# Mutating a minibinder against the flagellar rod protein FlgC

The target is FlgC, a flagellar basal-body rod protein, from the PVC group of bacteria: MSENGVFPMLGISASALEAQAHKMRVIASNIANANTTKDANGEVFRRREVLFVEQLQRQIGGQRSGQPTVNGVRVDRTIEDESSLQRAYRPGHPEADTEGYVTLPNVNPMEEMVDMMIANRSYEANIAAMKSAKSMIAKALEIGK

The starting binder has 63 residues: DLSGLSPEEIIEAARILLKLYKDFKLSKEQKKEIKKTIKKLIKYFKENFEPDEALEEIEKELN

Predicted starting complex, target first:
Amino acid sequence: MSENGVFPMLGISASALEAQAHKMRVIASNIANANTTKDANGEVFRRREVLFVEQLQRQIGGQRSGQPTVNGVRVDRTIEDESSLQRAYRPGHPEADTEGYVTLPNVNPMEEMVDMMIANRSYEANIAAMKSAKSMIAKALEIGK
Amino acid sequence: DLSGLSPEEIIEAARILLKLYKDFKLSKEQKKEIKKTIKKLIKYFKENFEPDEALEEIEKELN
């Protein structure tokens, strides 16, 4: 039969671990650029987010048409958040317009930090699951003595 | 604006960012961005709260 015990669990945990790590990197970039009014292209930074897709497992000769098997999640792409940019009154700012306003990124650093803490919690849980699975494999191999 | 975060949450955020900085595969640009963010959190904390040993350790590890 297709999947037993620990090995599929390791594949799902590794896929989820990679996805969460990438999400944390994107969130960190958003936080770092929360006040970037002029990037390398001369544009105001826009918040980015990660799109996930399900990764379907298929076996050679074992494909199941009516029952897709979900193996985990992987990053499909990083997209820009299309929400409106913020404006703040900062007349001394080098990027201030003639009315004294600066156009700022659509990043809320507090919300991004909360999202990062959530993503980190999931990342740590996946590490713990992988360690537990490795310990079970090691014990199973020891029984052969 | 960090006014909605407790001092404990600021320290936690700084720790997570330091973990990303030290332990993840990052480009040079990403490392610079994260280091800049950690420094902003440290500055904000020092301006608004009493000294904290955990934050001082993070600052030391960043240098």

The site is mostly helical. It takes in the target's Ala21, Met24, Arg25, Ala28, Ser29, Ile31, Ala32 and Asn33, the loop residue Thr36, and, further along the chain, Met110, Met113, Met116, Met117, Asn120, Tyr123 and Glu124.

All structures and binding outcomes here are computed, and none has been tested by experiment. Every mutation is made in the binder and judged against the parent sequence, the best design up to that point. The first parent is the starting binder, which cannot be placed reliably on the target.

## Trial 1: Ile16Met

Problem: Ile16 lies in the binder's first helix, and its contacts are as yet unknown. What happens if it becomes a longer, more flexible methionine?

Solution: The variant is predicted to bind worse and is dropped. Its position on the target is also uncertain, so contacts cannot explain the loss.

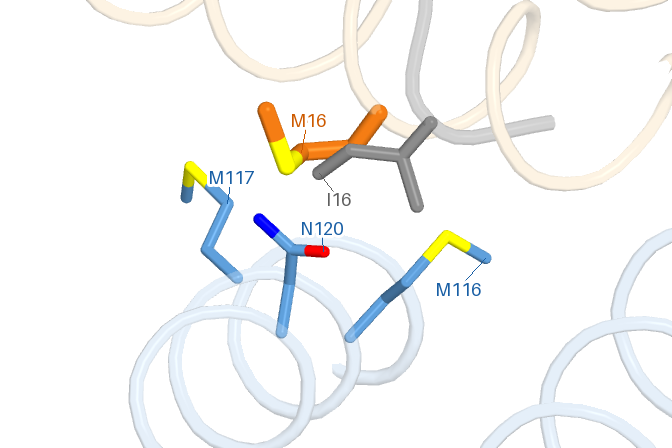
Ile16Met near target Met116, Met117 and Asn120, with the old side chain gray, the new one orange and target residues blue. Only one of the repeated predictions is pictured each time, with dashes for its possible hydrogen bonds; the text goes by what most predictions agree on, which may be fewer bonds.

## Trial 2: Ile16Arg

Problem: How does a positively charged arginine fare in place of the same isoleucine?

Solution: This too is predicted to be harmful, and Ile16 stays. No reliable arrangement emerges. Since a nonpolar and a charged replacement both lose, isoleucine's compact, branched shape may matter.

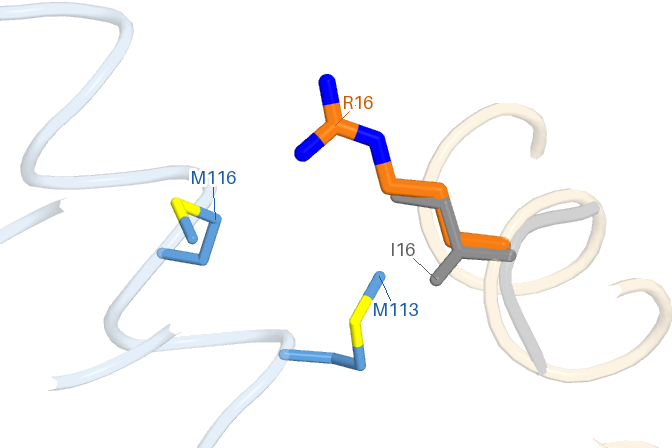
Ile16Arg near target Met113 and Met116, with the old binder laid onto the new pose.

## Trial 3: Thr37Ala

Problem: Thr37, in the second helix, has no established partners either. What follows from trimming it to alanine?

Solution: The binder is predicted to bind better, and Thr37Ala enters the parent sequence. The complex now has a defined arrangement, with Ala37 against target Ile31 and Ala32. A lone methyl group probably lets the helices approach closely without burying a hydroxyl, and alanine also favors helix formation.

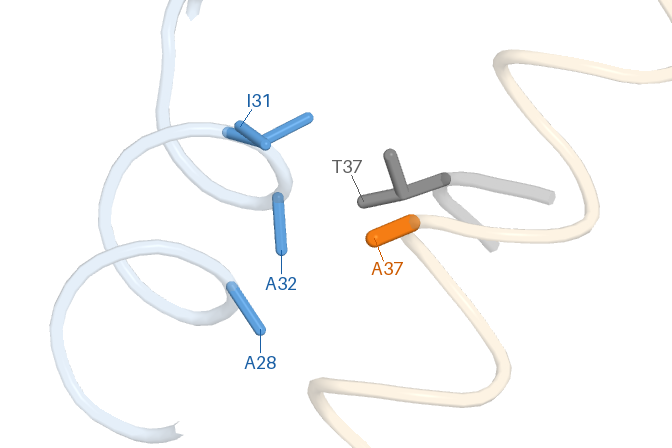
Thr37Ala with target Ala28, Ile31 and Ala32.

## Trial 4: Lys19Tyr

Problem: Lys19, in the first helix, makes a hydrogen bond to target Asn120 and a salt bridge with target Glu124. Would tyrosine serve here?

Solution: Tyrosine is predicted to be harmful, and the binder's placement becomes uncertain. Its hydroxyl can form hydrogen bonds, but it has no positive charge to pair with the glutamate, which may account for the loss. Lys19 is kept.

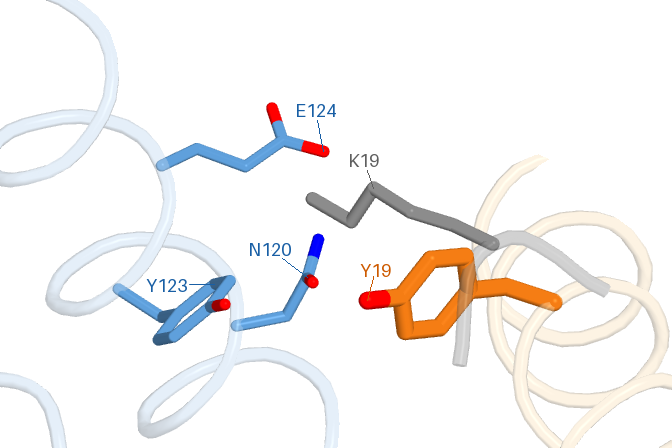
Lys19Tyr with target Asn120, Tyr123 and Glu124.

## Trial 5: Glu33Ala

Problem: The binder's Glu33, in the second helix, rests against target Ser29 and hydrogen-bonds to it. What does alanine do here?

Solution: With alanine the design is predicted to bind worse, so it is set aside. The model no longer settles on an arrangement. Alanine's side chain cannot accept a hydrogen bond, so a polar anchor has probably gone.

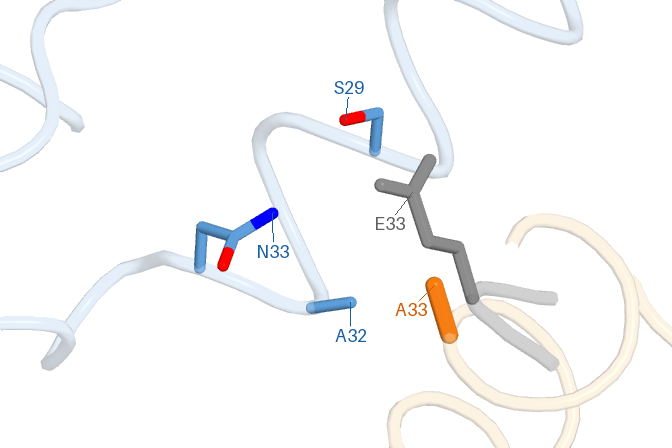
Glu33Ala with target Ser29, Ala32 and Asn33.

## Trial 6: Ile16Phe and Glu33Ile

Problem: In the present parent, Ile16 nestles against target Met116, Met117 and Asn120, while Glu33 bonds to target Ser29. What if they become phenylalanine and isoleucine, respectively?

Solution: The pair is predicted to bind far worse and is discarded, with no dependable placement. The ring may crowd the methionines, and isoleucine cannot replace the hydrogen bond. Both ideas fit the earlier trials, but the blame cannot be divided.

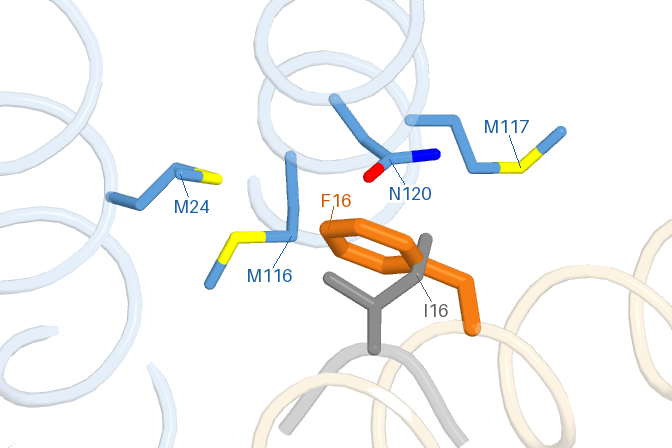
Ile16Phe with target Met24, Met116, Met117 and Asn120.

## Trial 7: Leu5Val and Lys19Leu

Problem: Leu5, in the binder's opening loop, touches target Met110 and Met113, and Lys19 pairs with target Asn120 and Glu124. How do valine at 5 and leucine at 19 compare?

Solution: Together they are predicted to be harmful, and neither is kept. The binder's position is again unclear. Losing the lysine's charge could be enough, as with tyrosine, though the shorter valine may also fall short of the methionines.

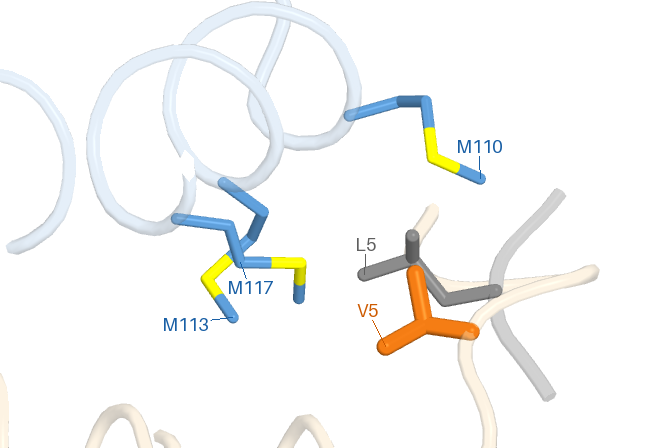
Leu5Val with target Met110, Met113 and Met117.

## Trial 8: Asp1Trp

Problem: Asp1, at the tip of the opening loop, only grazes target Pro109 and Met110. What difference does a large tryptophan make?

Solution: It is predicted to be harmless but no real help, so the parent stands. Trp1 lies against target Pro109, and the binder's Glu33 gains a hydrogen bond to target Asn33. A chain end may be too mobile for its added contact to count for much.

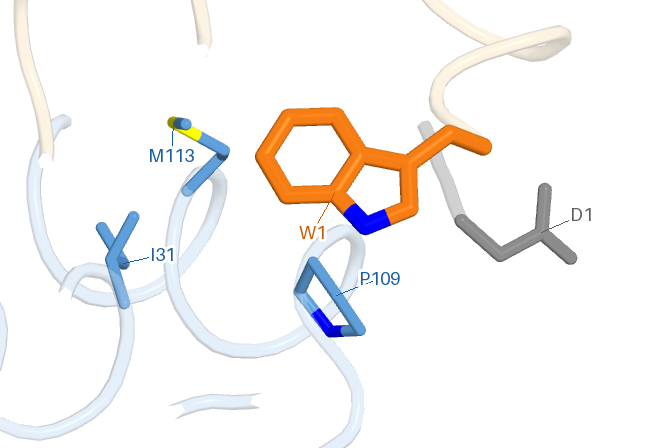
Asp1Trp with target Ile31, Pro109 and Met113.

## Trial 9: Glu9Val and Ala13Ser

Problem: In the first helix, Glu9 leans on target Met117 and Ala13 on target Met113. What comes of valine at 9 together with serine at 13?

Solution: The combination is predicted to be helpful, and both mutations join the parent sequence. Val9 touches target Met113 as well as Met117, while Ser13 keeps the contact with Met113. A nonpolar side chain plausibly suits these methionines better than a carboxylate does, but neither mutation is tested alone, so neither can claim the gain.

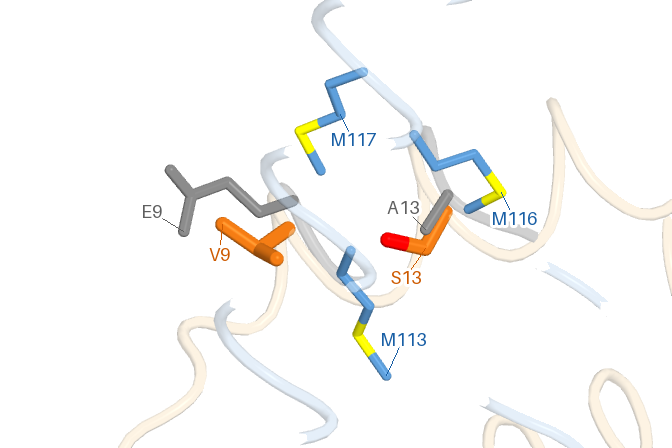
Glu9Val and Ala13Ser with target Met113, Met116 and Met117.

## Trial 10: Phe24His

Problem: The binder's Phe24, in the loop after the first helix, sits against target Ala21, Met24 and Tyr123. Can histidine's ring do the same job?

Solution: The histidine variant is predicted to bind far worse, and Phe24 remains. The complex loses its defined arrangement. A smaller, more polar ring is probably a poor match for this largely nonpolar patch.

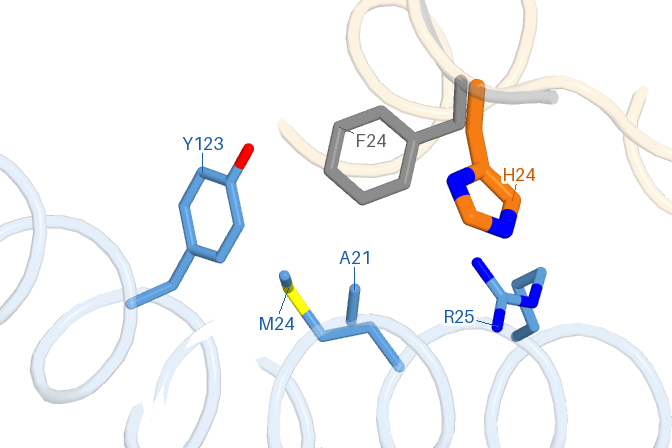
Phe24His with target Ala21, Met24, Arg25 and Tyr123, the variant laid onto the earlier design's pose.

## Trial 11: Ala37Glu

Problem: Ala37 lies against target Ile31 and Ala32. What is the effect of glutamate here?

Solution: Glutamate is predicted to be very harmful and is rejected. The binder can no longer be placed with confidence. Glutamate would push bulk and charge against nonpolar side chains, and since threonine also trails alanine, this position seems to need something small and nonpolar.

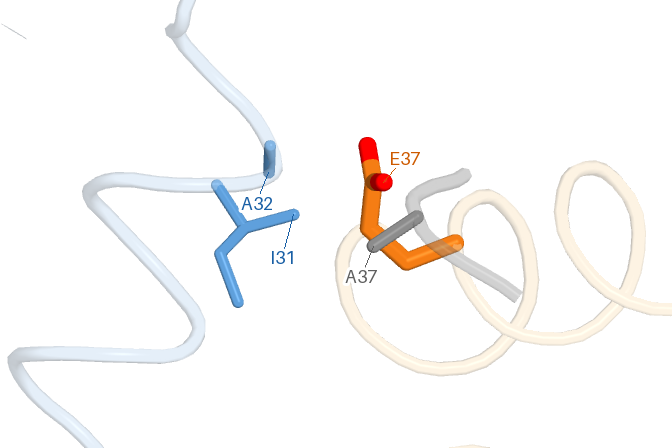
Ala37Glu with target Ile31 and Ala32.

## Trial 12: Leu5Trp

Problem: Leu5 still contacts target Met110 and Met113. How does tryptophan, with more nonpolar surface, perform?

Solution: The design is predicted to bind much worse, so leucine is retained. No trustworthy arrangement is found. The rigid double ring may not fit beside the methionines. With the valine variant also behind, leucine's size may be about right, although that trial involves a second mutation.

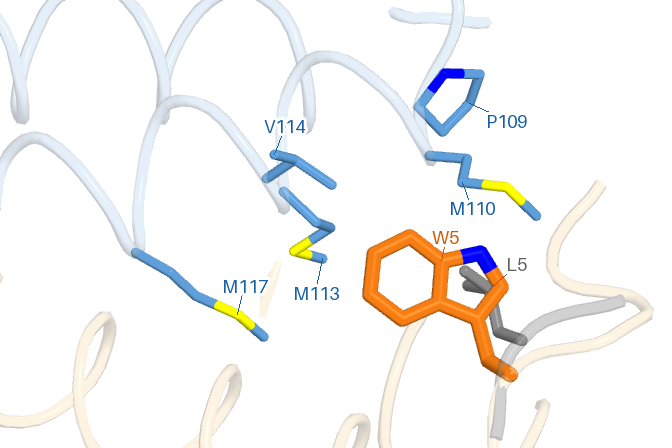
Leu5Trp with target Pro109, Met110, Met113, Val114 and Met117.

## Trial 13: Lys40Val

Problem: Lys40, in the second helix, donates a hydrogen bond to the backbone of target Ala32. What happens when valine takes its place?

Solution: This variant is predicted to bind far better and becomes the parent sequence. Val40 sits against target Ile31 and Ala32. Elsewhere, the binder's Ile10 gains contact with target Met113, Ala37 with target Ala28, and Leu41 with target Ile31. Meanwhile its Phe24 leaves target Met24, and its Leu26 leaves target Arg25.

A short nonpolar side chain appears to let the binder reseat itself, and the new packing presumably outweighs the lost hydrogen bond and loop contacts.

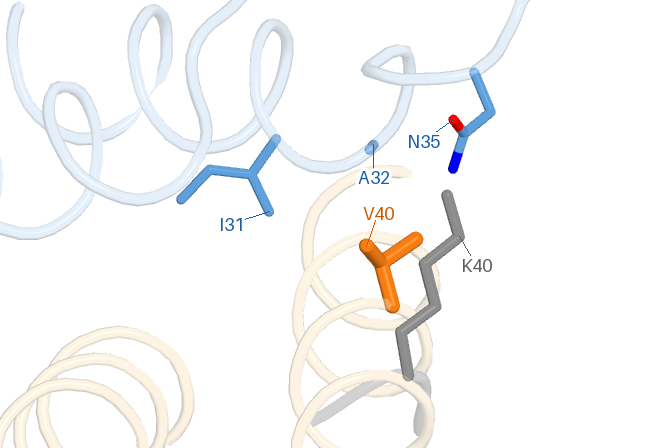
Lys40Val with target Ile31, Ala32 and Asn35.

## Trial 14: Val9Ile and Lys39Leu

Problem: Val9 touches target Met113 and Met117, whereas Lys39, in the second helix, has no lasting partner on the target. What do isoleucine at 9 and leucine at 39 change?

Solution: The variant is predicted to bind about as well as its parent, which is kept. Ile9 meets the same methionines, and Leu39 stays clear of the target, so the interface is probably little altered.

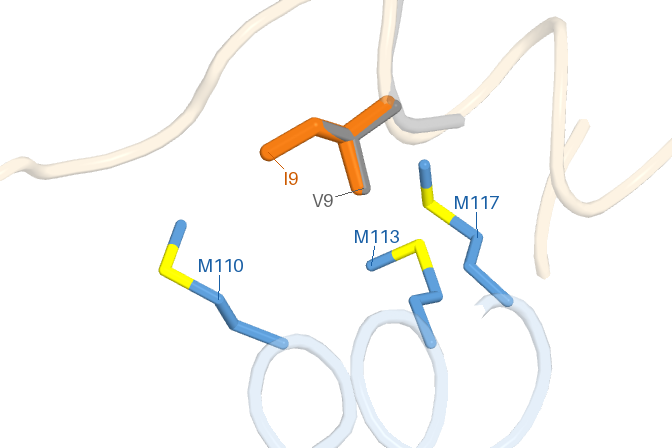
Val9Ile with target Met110, Met113 and Met117.

## Trial 15: Val9Ile

Problem: What does isoleucine do alone in place of Val9, beside target Met113 and Met117?

Solution: It is predicted to be neutral, and valine stays. The contacts are the same, suggesting that the flexible methionines accommodate either branched residue. This also implies that Lys39Leu has little effect in the previous trial.

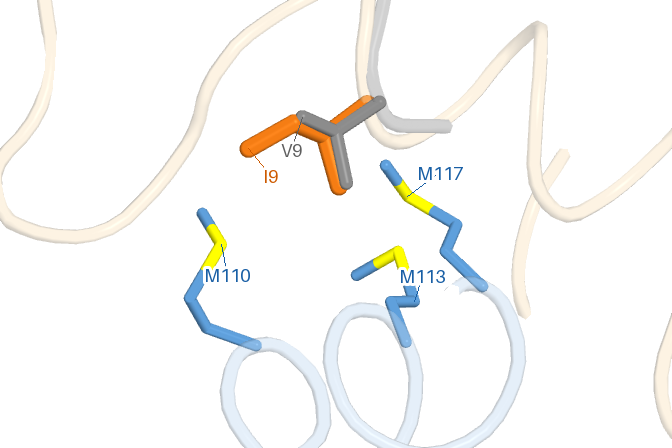
Val9Ile alone, with target Met110, Met113 and Met117.

## Trial 16: Asn63Asp

Problem: Asn63 ends the binder's chain and makes no sustained contact with the target. Does a negatively charged aspartate matter here?

Solution: The swap is predicted to be harmless, with no clear benefit, and is not adopted. Asp63 also stays away from the target, which likely explains the indifference.

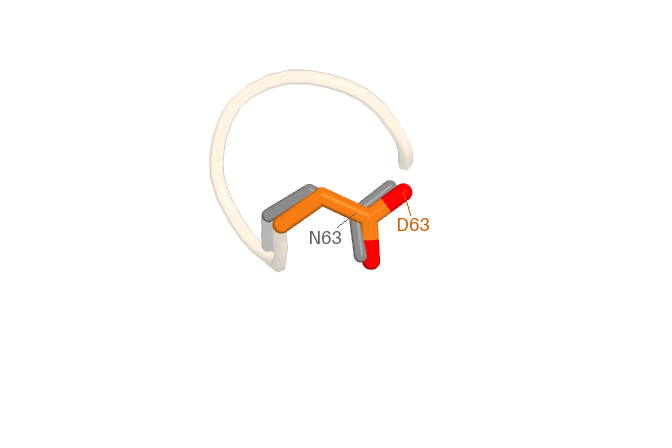
Asn63Asp, with no target residue close enough to be drawn.

## The resulting design

The best design, from trial 13, carries Glu9Val, Ala13Ser, Thr37Ala and Lys40Val: DLSGLSPEVIIESARILLKLYKDFKLSKEQKKEIKKAIKVLIKYFKENFEPDEALEEIEKELN

It is predicted to bind far better than the starting binder, and its interface is modelled with confidence.

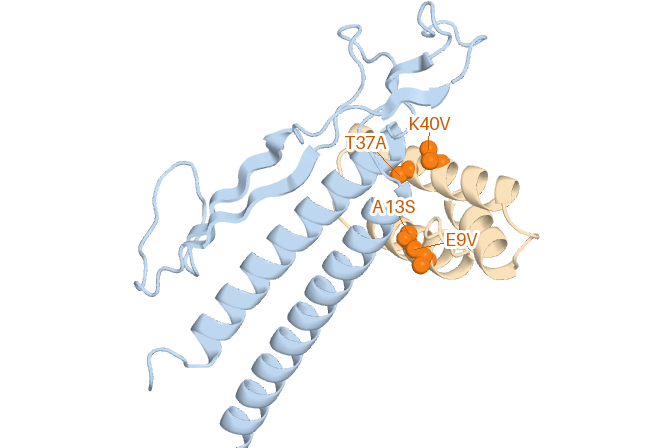
The whole final complex, with the target pale blue, the binder pale orange and the side chains that differ from the start as orange spheres.

## What FlgC wants from a binder

The predictions favor small nonpolar residues where the binder's second helix meets target Ala28, Ile31 and Ala32. Ala37 and Val40 have the clearest support, since each is predicted to help on its own. Lys36 and Leu41 add contacts around them.

Along the first helix, the predictions favor mostly aliphatic side chains against target Met113, Met116 and Met117: valine or isoleucine at 9, isoleucine at 16, and a small residue at 13. The binder's Ile10, Glu12 and Leu17 also touch these methionines, and Leu20 reaches target Met24, though these positions are untested. In the loop, phenylalanine is preferred to histidine at 24, where it ends up against target Tyr123.

Polar partners appear worth preserving: Lys19 for target Asn120 and Glu124, and Glu33 for target Ser29 and Asn33.

The predictions argue against removing those polar groups, putting threonine or glutamate at 37, or replacing Ile16 with methionine or arginine. They also disfavor tryptophan at 5, although Leu5 is not among the final design's contacts. The mutations tried at binder positions 1, 39 and 63 make little predicted difference.